# Designing a minibinder against a bacterial DUF1353 protein

This site on a bacterial DUF1353 domain-containing protein poses a mixed chemical problem. Its largely helical surface presents bulky tryptophan rings and aliphatic side chains alongside a histidine and positively charged arginines. A binder has to cover the nonpolar patches while accommodating the polar groups among them. Every structure and outcome here is a computational prediction, and none comes from an assay.

Target sequence: MECIAYKSGYKYQMVMAYEVNIPIKPALDIFTDYINLTQGGLLTIKKGYAWDGPSGPTIDTPNFMRGSLVHDALYQLMRTEDEHFSKGQYRDAADRLLRSMCREDGMSWVRAWWVYHGLKIGGDAAADPSHKKATQHAPKGCEKVTT

Starting binder, 64 residues in three helices: NIEEEFQRFLDKQGKDLKEDIKENPESGKQFKETFSLVKDKEGFKTPEEMREFFKKEFLEFKKQ

Modelled complex:
């Protein structure tokens, strides 16, 4: 078979895994291809994880990147693991965590404020399962390859 | 004195916003747009209501 299946549009990619303890503790361990989150709140984002950086009309500054990585991973879990990690239950906690992680990394309080409130008002659709990135196939004729 | 601490806090936020604008001119627009959305969602009608909203967030910040 000469077919590939891929997703496009990502701006950044992890070259090393990142682990962090977070205050978000799901009812059961969640293990995916690139993201693990244990019941105890240990989040692992694996080498090769790709994402677009901070959402919205903000500039990608160094003090924003670590928080945005974690936030994007949690939003991906809300999209893909919604039965056990729903946006209704976890989105506010993820948005608050972004605010606090950015503050830890030196972001001004006022900027972290507008980042958080911008997401709180505008981020609901991004966490929805219907906004999973579409799988693309190549070459022409490979649209039936499963990922 | 809580009121003096809160006023110093507000002054610092104004300075930090000015610094953010110097580094990225779009920051002023981004702040104003977000502030307008929060105002509409929270229903602020007076400067006093706005001040009380930020004072509540200031007090939460102090707990950290």
């Amino acid at each position: 078979m000469e077919c590939i299946a891929y997703k496009s549009g990502y701006k950044y990619q992890m070259v090393m895994a990142y682990e962090v303890n977070i205050p978000i503790k799901p009812a059961l361990d969640i293990f995916t291809d690139y993201i693990n989150l244990t019941q105890g709140g240990l989040l692992t984002i694996k080498k090769g994880y790709a994402w677009d950086g901070p959402s919205g009309p903000t500039i990608d500054t160094p003090n924003f990147m670590r928080g945005s990585l974690v936030h994007d991973a949690l939003y991906q879990l809300m999209r893909t693991e919604d039965e056990h990690f729903s946006k209704g239950q976890y989105r506010d906690a993820a948005d608050r965590l972004l605010r606090s992680m950015c503050r830890e990394d030196g972001m001004s309080w006022v900027r972290a404020w507008w980042v958080y409130h911008g997401l709180k008002i505008g981020g609901d659709a991004a966490a929805d399962p219907s906004h999973k990135k579409a799988t693309q196939h190549a070459p022409k004729g490979c649209e039936k390859v499963t990922t | 004195n809580i009121e003096e601490e809160f006023q110093r806090f507000l002054d610092k936020q104004g300075k930090d916003l000015k610094e953010d604008i110097k580094e990225n001119p779009e920051s002023g627009k981004q702040f104003k747009e977000t502030f307008s959305l929060v105002k509409d969602k929270e229903g602020f009608k007076t400067p006093e209501e706005m001040r009380e909203f930020f004072k509540k967030e200031f007090l939460e910040f102090k707990k950290q």

Each round modifies the reference, meaning the best design so far, and is compared with it. The starting binder is the first reference.

1. Round 1 puts valine in place of the binder's Phe31, a helix 2 residue that rests against the target's Val110, Trp113 and Trp114. The substitution is predicted to be severely damaging and is dropped. The variant has no reliable placement on the target, so its contacts are unknown. A short, branched side chain probably cannot fill the space that the phenyl ring occupies.

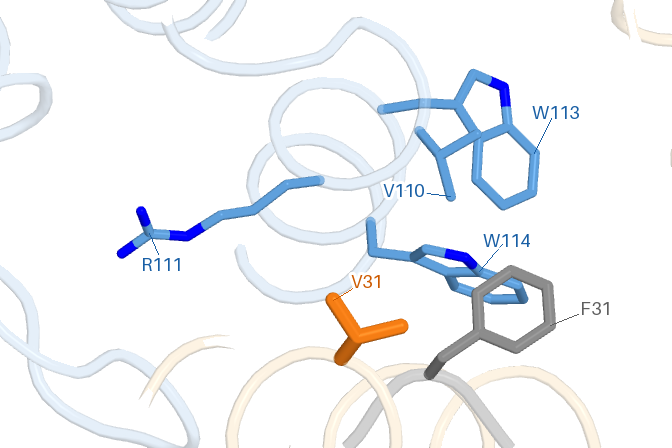
Valine in place of Phe31 near the target's Val110, Arg111, Trp113 and Trp114, with the old side chain gray, the new one orange and target residues blue. In every panel, a dashed line is a polar contact in that particular model; the text follows the consensus of the predictions, so the two can differ.

2. Isoleucine goes in place of Asn24, which lies in the loop between the binder's first two helices and touches the target's Ile59. Heavy damage is predicted, and the reference stands. No dependable complex emerges. Although isoleucine looks like a natural partner for Ile59, asparagine can adopt backbone angles that branched residues disfavor, and the loop may need that freedom.

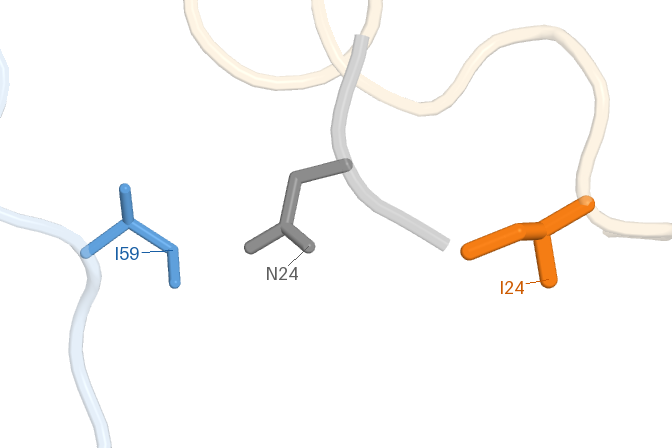
Isoleucine in place of Asn24 beside the target's Ile59, with the variant laid onto the earlier design's pose.

3. On binder helix 1, Leu17 lies against the target's Trp114, and this round tries tyrosine in its place. The change is predicted to be very damaging, so leucine stays. The binding arrangement becomes uncertain. A larger, more rigid side chain with a polar hydroxyl may not fit the space beside the tryptophan.

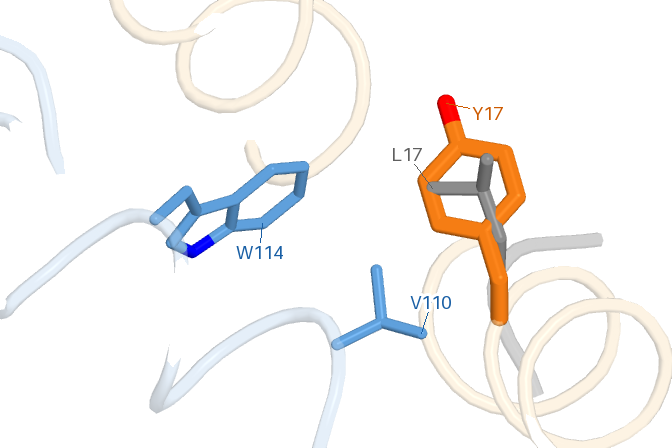
Tyrosine in place of Leu17, shown with the target's Val110 and Trp114.

4. The substitution is glutamate in place of Phe61, near the end of binder helix 3, where the ring contacts the target's Trp109. It is predicted to be advantageous, and the variant becomes the reference. Glu61 forms a salt bridge with the target's Arg103 and a hydrogen bond with Trp109. Elsewhere, the binder's Gln30, Lys41 and Phe53 come into contact with the target's Thr58, Ile121 and His117, respectively. A carboxylate probably suits this spot because it can satisfy both the arginine's charge and the indole NH, which a phenyl ring cannot do as well.

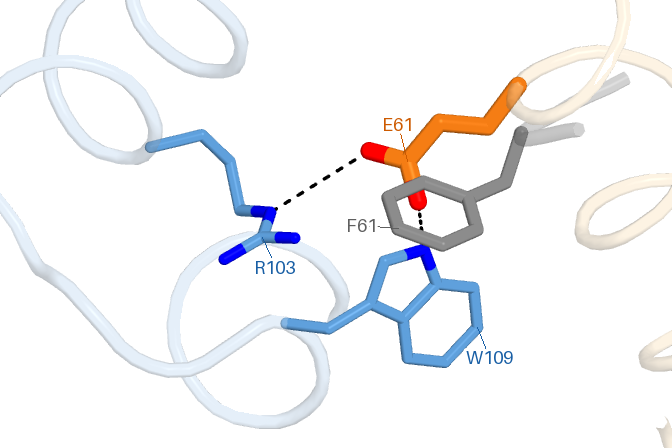
Glutamate in place of Phe61, shown with the target's Arg103 and Trp109.

5. Isoleucine is tried in place of Gln30, on binder helix 2, which now touches the target's Thr58 and Trp114. The prediction is that this is strongly damaging, and Gln30 is kept. The variant cannot be positioned with confidence. Glutamine's reach and polar amide may suit this junction of target loop and helix better than a branched hydrocarbon does.

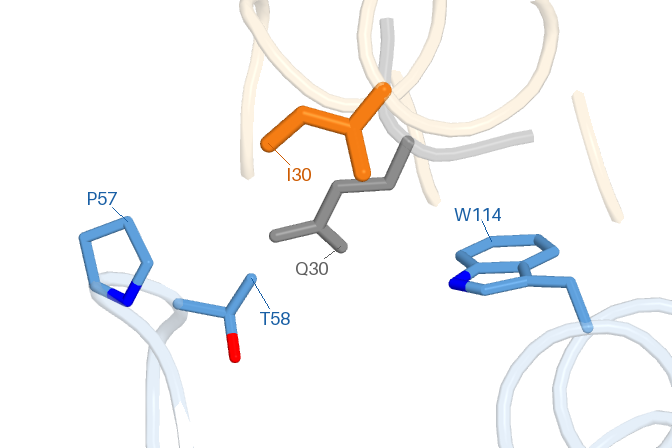
Isoleucine in place of Gln30 near the target's Pro57, Thr58 and Trp114, with the variant overlaid on the earlier pose.

6. This round places valine in place of Phe9, a helix 1 residue of the binder that leans on the target's Trp109. It is predicted to be severely damaging and goes no further. There is no trustworthy model of the bound state. Valine is likely too short to cover the indole as phenylalanine does.

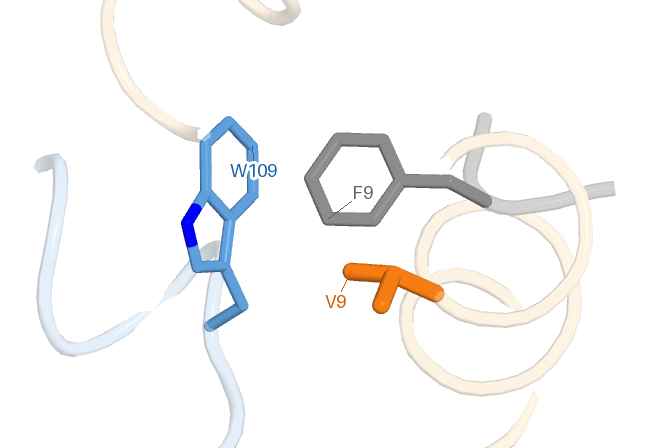
Valine in place of Phe9, next to the target's Trp109.

7. Two binder substitutions come together: serine in place of Glu23 and phenylalanine in place of Glu57. Glu23, on helix 1, has no consistent target contact. Glu57, on helix 3, forms a salt bridge with the target's Arg99, touches Trp109 and hydrogen bonds to Trp113 and His117. The pair is predicted to be highly damaging, and neither is retained. No convincing complex is found. Loss of the Glu57 polar network is the more obvious suspect, but this round cannot separate the two changes.

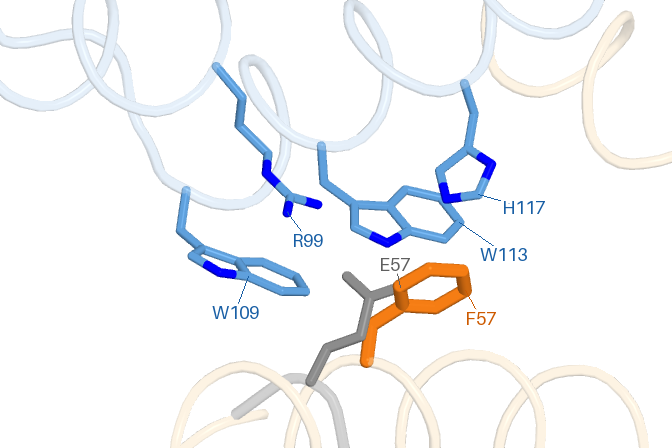
Phenylalanine in place of Glu57 among the target's Arg99, Trp109, Trp113 and His117.

8. Leucine goes in place of the binder's Phe9, the ring that meets the target's Trp109. This is predicted to be damaging, and the reference is unchanged. Leu9 still reaches Trp109, and the binder's Gln13 gains contact with the target's Val110. However, the contacts that Gln30, Lys41 and Phe53 acquired in round 4 disappear. Leucine does less harm than valine, suggesting that nonpolar bulk helps here and that a flat ring seats the binder better still.

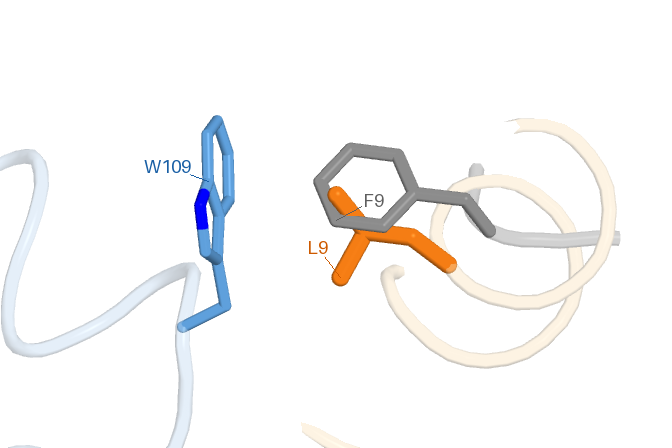
Leucine in place of Phe9, next to the target's Trp109.

9. Proline is introduced in place of Asn24, the binder loop residue that touches the target's Ile59. The substitution is predicted to be very damaging and is discarded. The variant settles into no clear binding arrangement. Proline and isoleucine both restrict the backbone and both lack a side-chain amide, so the loop may depend on asparagine's flexibility, its polarity or both.

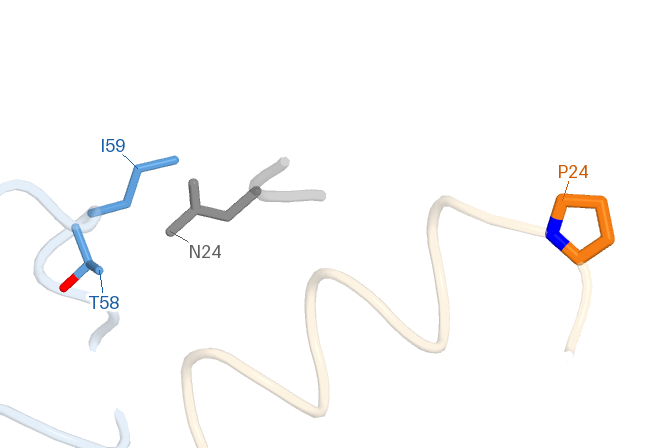
Proline in place of Asn24 near the target's Thr58 and Ile59, with the variant laid onto the earlier pose.

10. Thr34, on binder helix 2, sits against the target's Trp114 and His117, and round 10 puts arginine in its place. Severe damage is predicted, so threonine remains. The complex is too uncertain to show new contacts. A long, charged side chain is probably hard to accommodate where the two helices approach closely, especially against a face already rich in positive charge.

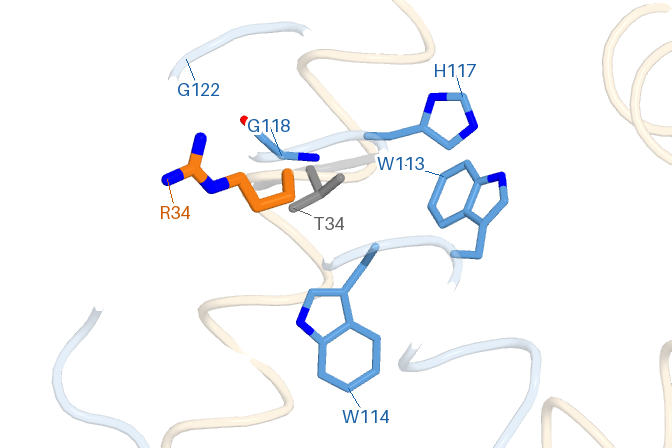
Arginine in place of Thr34 near the target's Trp113, Trp114, His117, Gly118 and Gly122, with the variant overlaid on the earlier pose.

11. Here the binder receives tyrosine in place of Phe31, whose ring nestles among the target's Val110, Trp113 and Trp114. The change is predicted to be strongly damaging and is not kept. No reliable placement results. Tyrosine adds only a hydroxyl, which may be crowded or buried without a partner. Together with the valine result, this suggests a nonpolar pocket with a narrow preference for size.

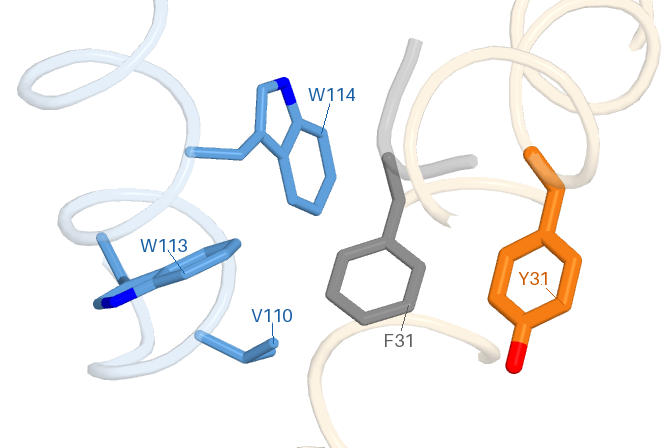
Tyrosine in place of Phe31 near the target's Val110, Trp113 and Trp114, with the variant laid onto the earlier pose.

12. This round combines tyrosine in place of the binder's Phe9 with arginine in place of its Glu57. Both old residues touch the target's Trp109, and Glu57 also makes polar bonds to Arg99, Trp113 and His117. The combination is predicted to be severely damaging, and both are dropped. The bound arrangement is unresolved. Arginine would bring a like charge toward Arg99, which could be enough to explain the result, so the effect of Tyr9 alone remains unknown.

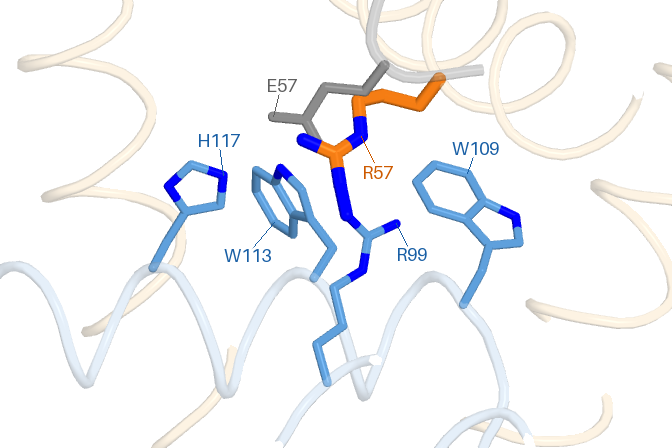
Arginine in place of Glu57 among the target's Arg99, Trp109, Trp113 and His117.

13. The only substitution is lysine in place of the binder's Glu57, the partner of the target's Arg99, Trp109, Trp113 and His117. On its own, it is predicted to be highly damaging, and glutamate stays. Again there is no dependable complex. All the replacements tried here remove a carboxylate that both pairs with arginine and accepts hydrogen bonds, which is their likely common weakness. Lysine may add repulsion as well.

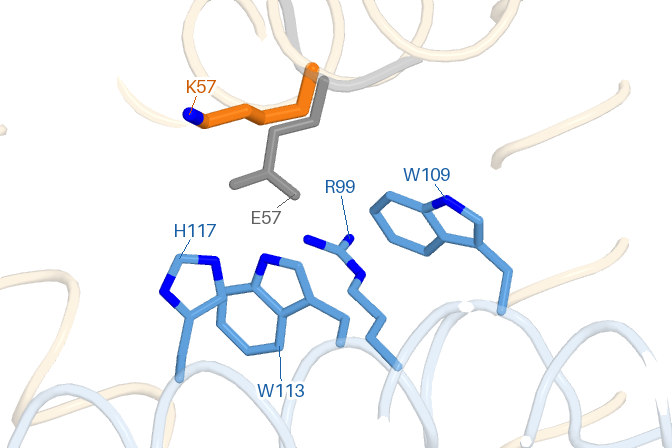
Lysine in place of Glu57 near the target's Arg99, Trp109, Trp113 and His117, with the variant overlaid on the earlier pose.

14. Glutamate goes in place of Asp20, on binder helix 1, which hydrogen bonds to the target's Ser108. The substitution is predicted to be advantageous and joins Glu61 in the new reference. Glu20 keeps the bond to Ser108 and also lies against the target's Arg111 and Trp114, while the binder's Gln30 gains a hydrogen bond to Trp114. The extra methylene appears to add reach and contact surface without giving up the original polar interaction.

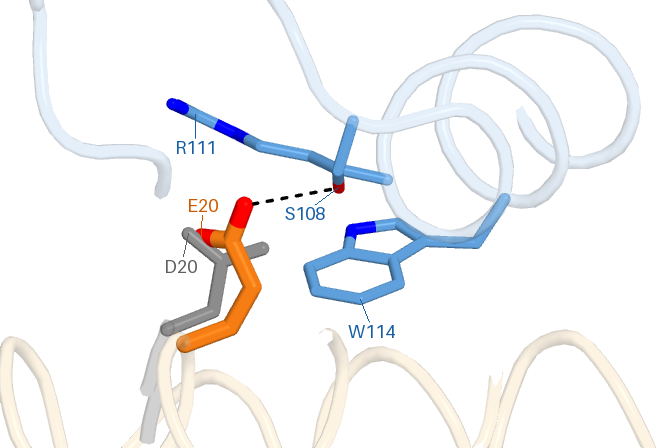
Glutamate in place of Asp20, shown with the target's Ser108, Arg111 and Trp114.

15. Round 15 tests glutamate in place of Arg8, a residue of binder helix 1 with no persistent target contact. The charge reversal is predicted to be tolerated, with essentially no change, and the reference keeps arginine. Glu8 does not engage the target either. Added negative charge seems to offer little when no partner is within reach.

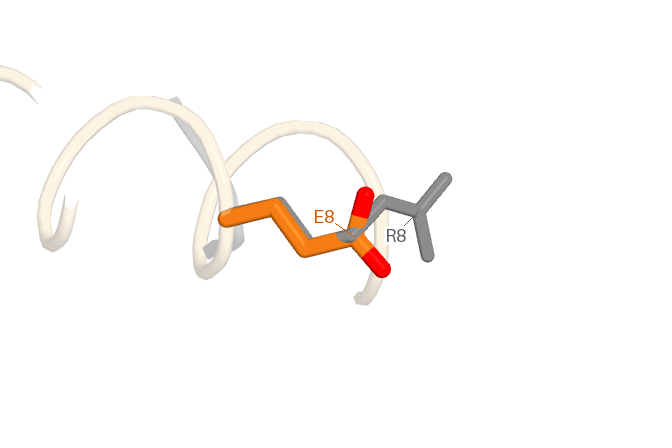
Glutamate in place of Arg8, with no target residue close enough to be drawn.

16. The binder takes asparagine in place of Ser27 and leucine in place of Phe54. Ser27, on helix 2, touches the target's Trp114, and Phe54, on helix 3, touches Trp113. Together they are predicted to be advantageous, and both are carried into the reference. Each new residue keeps its predecessor's partner, while the binder's Phe53 loses contact with Trp113. These contacts do not explain the gain, and neither substitution can be credited separately.

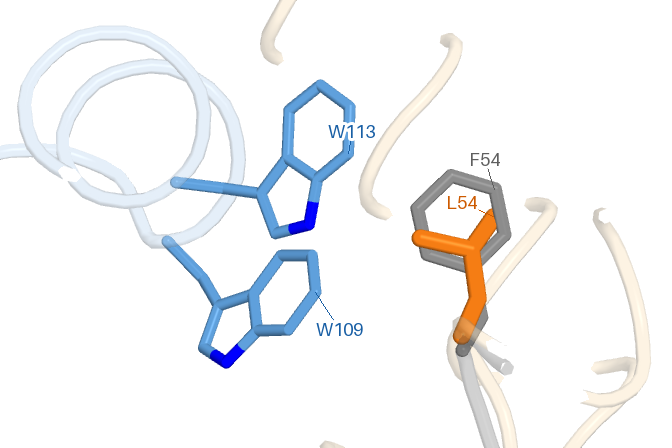
Leucine in place of Phe54, shown with the target's Trp109 and Trp113.

17. Isoleucine is tried in place of Val38, which sits on binder helix 2 against the target's Trp113 and His117. It is predicted to be tolerated but leaves the design about level, so valine is retained. Ile38 has the same partners. The binder's Glu61 shifts its salt bridge from the target's Arg103 to Arg99 and now also rests against Trp109. Position 38 apparently has room for another carbon but gains little from it.

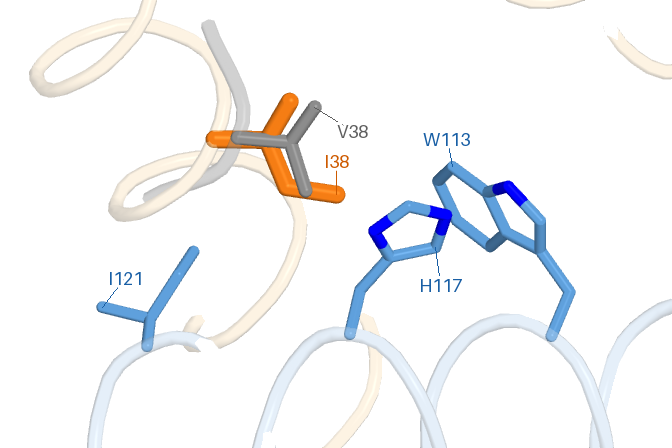
Isoleucine in place of Val38, shown with the target's Trp113, His117 and Ile121.

18. Leucine goes in place of the binder's Phe31, the ring that contacts the target's Val110, Trp113 and Trp114. It is predicted to be severely damaging, and phenylalanine stays. Leu31 still touches the tryptophans but misses Val110. The binder's Leu17 loses contact with Trp114, Gln30 loses its hydrogen bond to that residue, and Lys41 leaves the target's Ile121 and sits close to the like-charged Lys120. Given the valine and tyrosine results, the pocket seems to need phenylalanine's particular shape, with a poorer fit unsettling the surrounding interface.

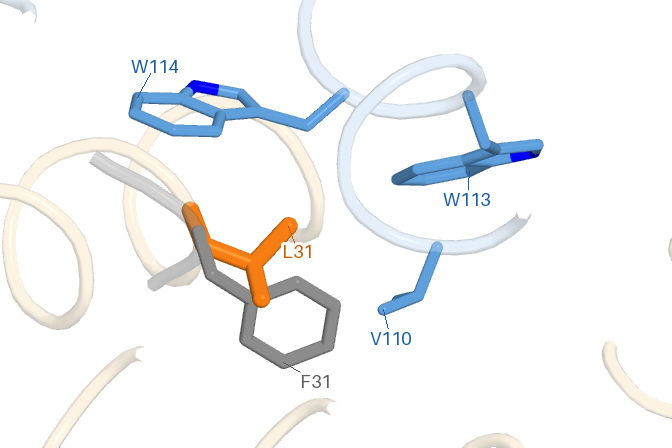
Leucine in place of Phe31, shown with the target's Val110, Trp113 and Trp114.

The best design overall is the reference from round 16, which differs from the start by Glu20, Asn27, Leu54 and Glu61. It is predicted to be far better than the starting binder, and its interface is modelled with confidence.

Final binder: NIEEEFQRFLDKQGKDLKEEIKENPENGKQFKETFSLVKDKEGFKTPEEMREFLKKEFLEEKKQ

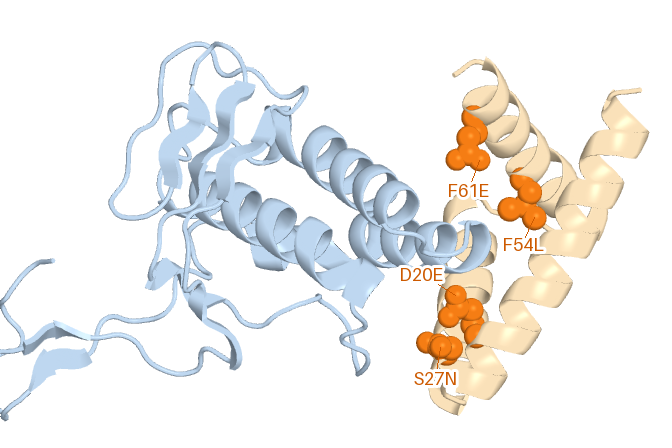
The whole final complex, with the target pale blue, the binder pale orange and the side chains that differ from the start as orange spheres.

Against this target, the predictions favor a closely fitted nonpolar center. Binder position 31 prefers phenylalanine against the target's Val110, Trp113 and Trp114, and position 9 prefers phenylalanine to smaller aliphatic residues against Trp109. Around them, the models favor leucine at 17, a compact threonine at 34, and valine or isoleucine at 38. Asn27 and Leu54 are supported only as a pair.

Beside that center, the predictions favor glutamates with specific partners. The binder's Glu57 pairs with the target's Arg99 and hydrogen bonds to Trp113 and His117, Glu61 engages Arg103 and Trp109, and Glu20 spans Ser108, Arg111 and Trp114. They also favor keeping the amides of the binder's Asn24 and Gln30 near the target's loop residues Ile59 and Thr58. The changes to avoid, on these predictions, are shrinking Phe9 or Phe31, putting tyrosine at 17 or 31, placing positive charge at 34 or 57, and trading Asn24 or Gln30 for branched or rigid nonpolar residues.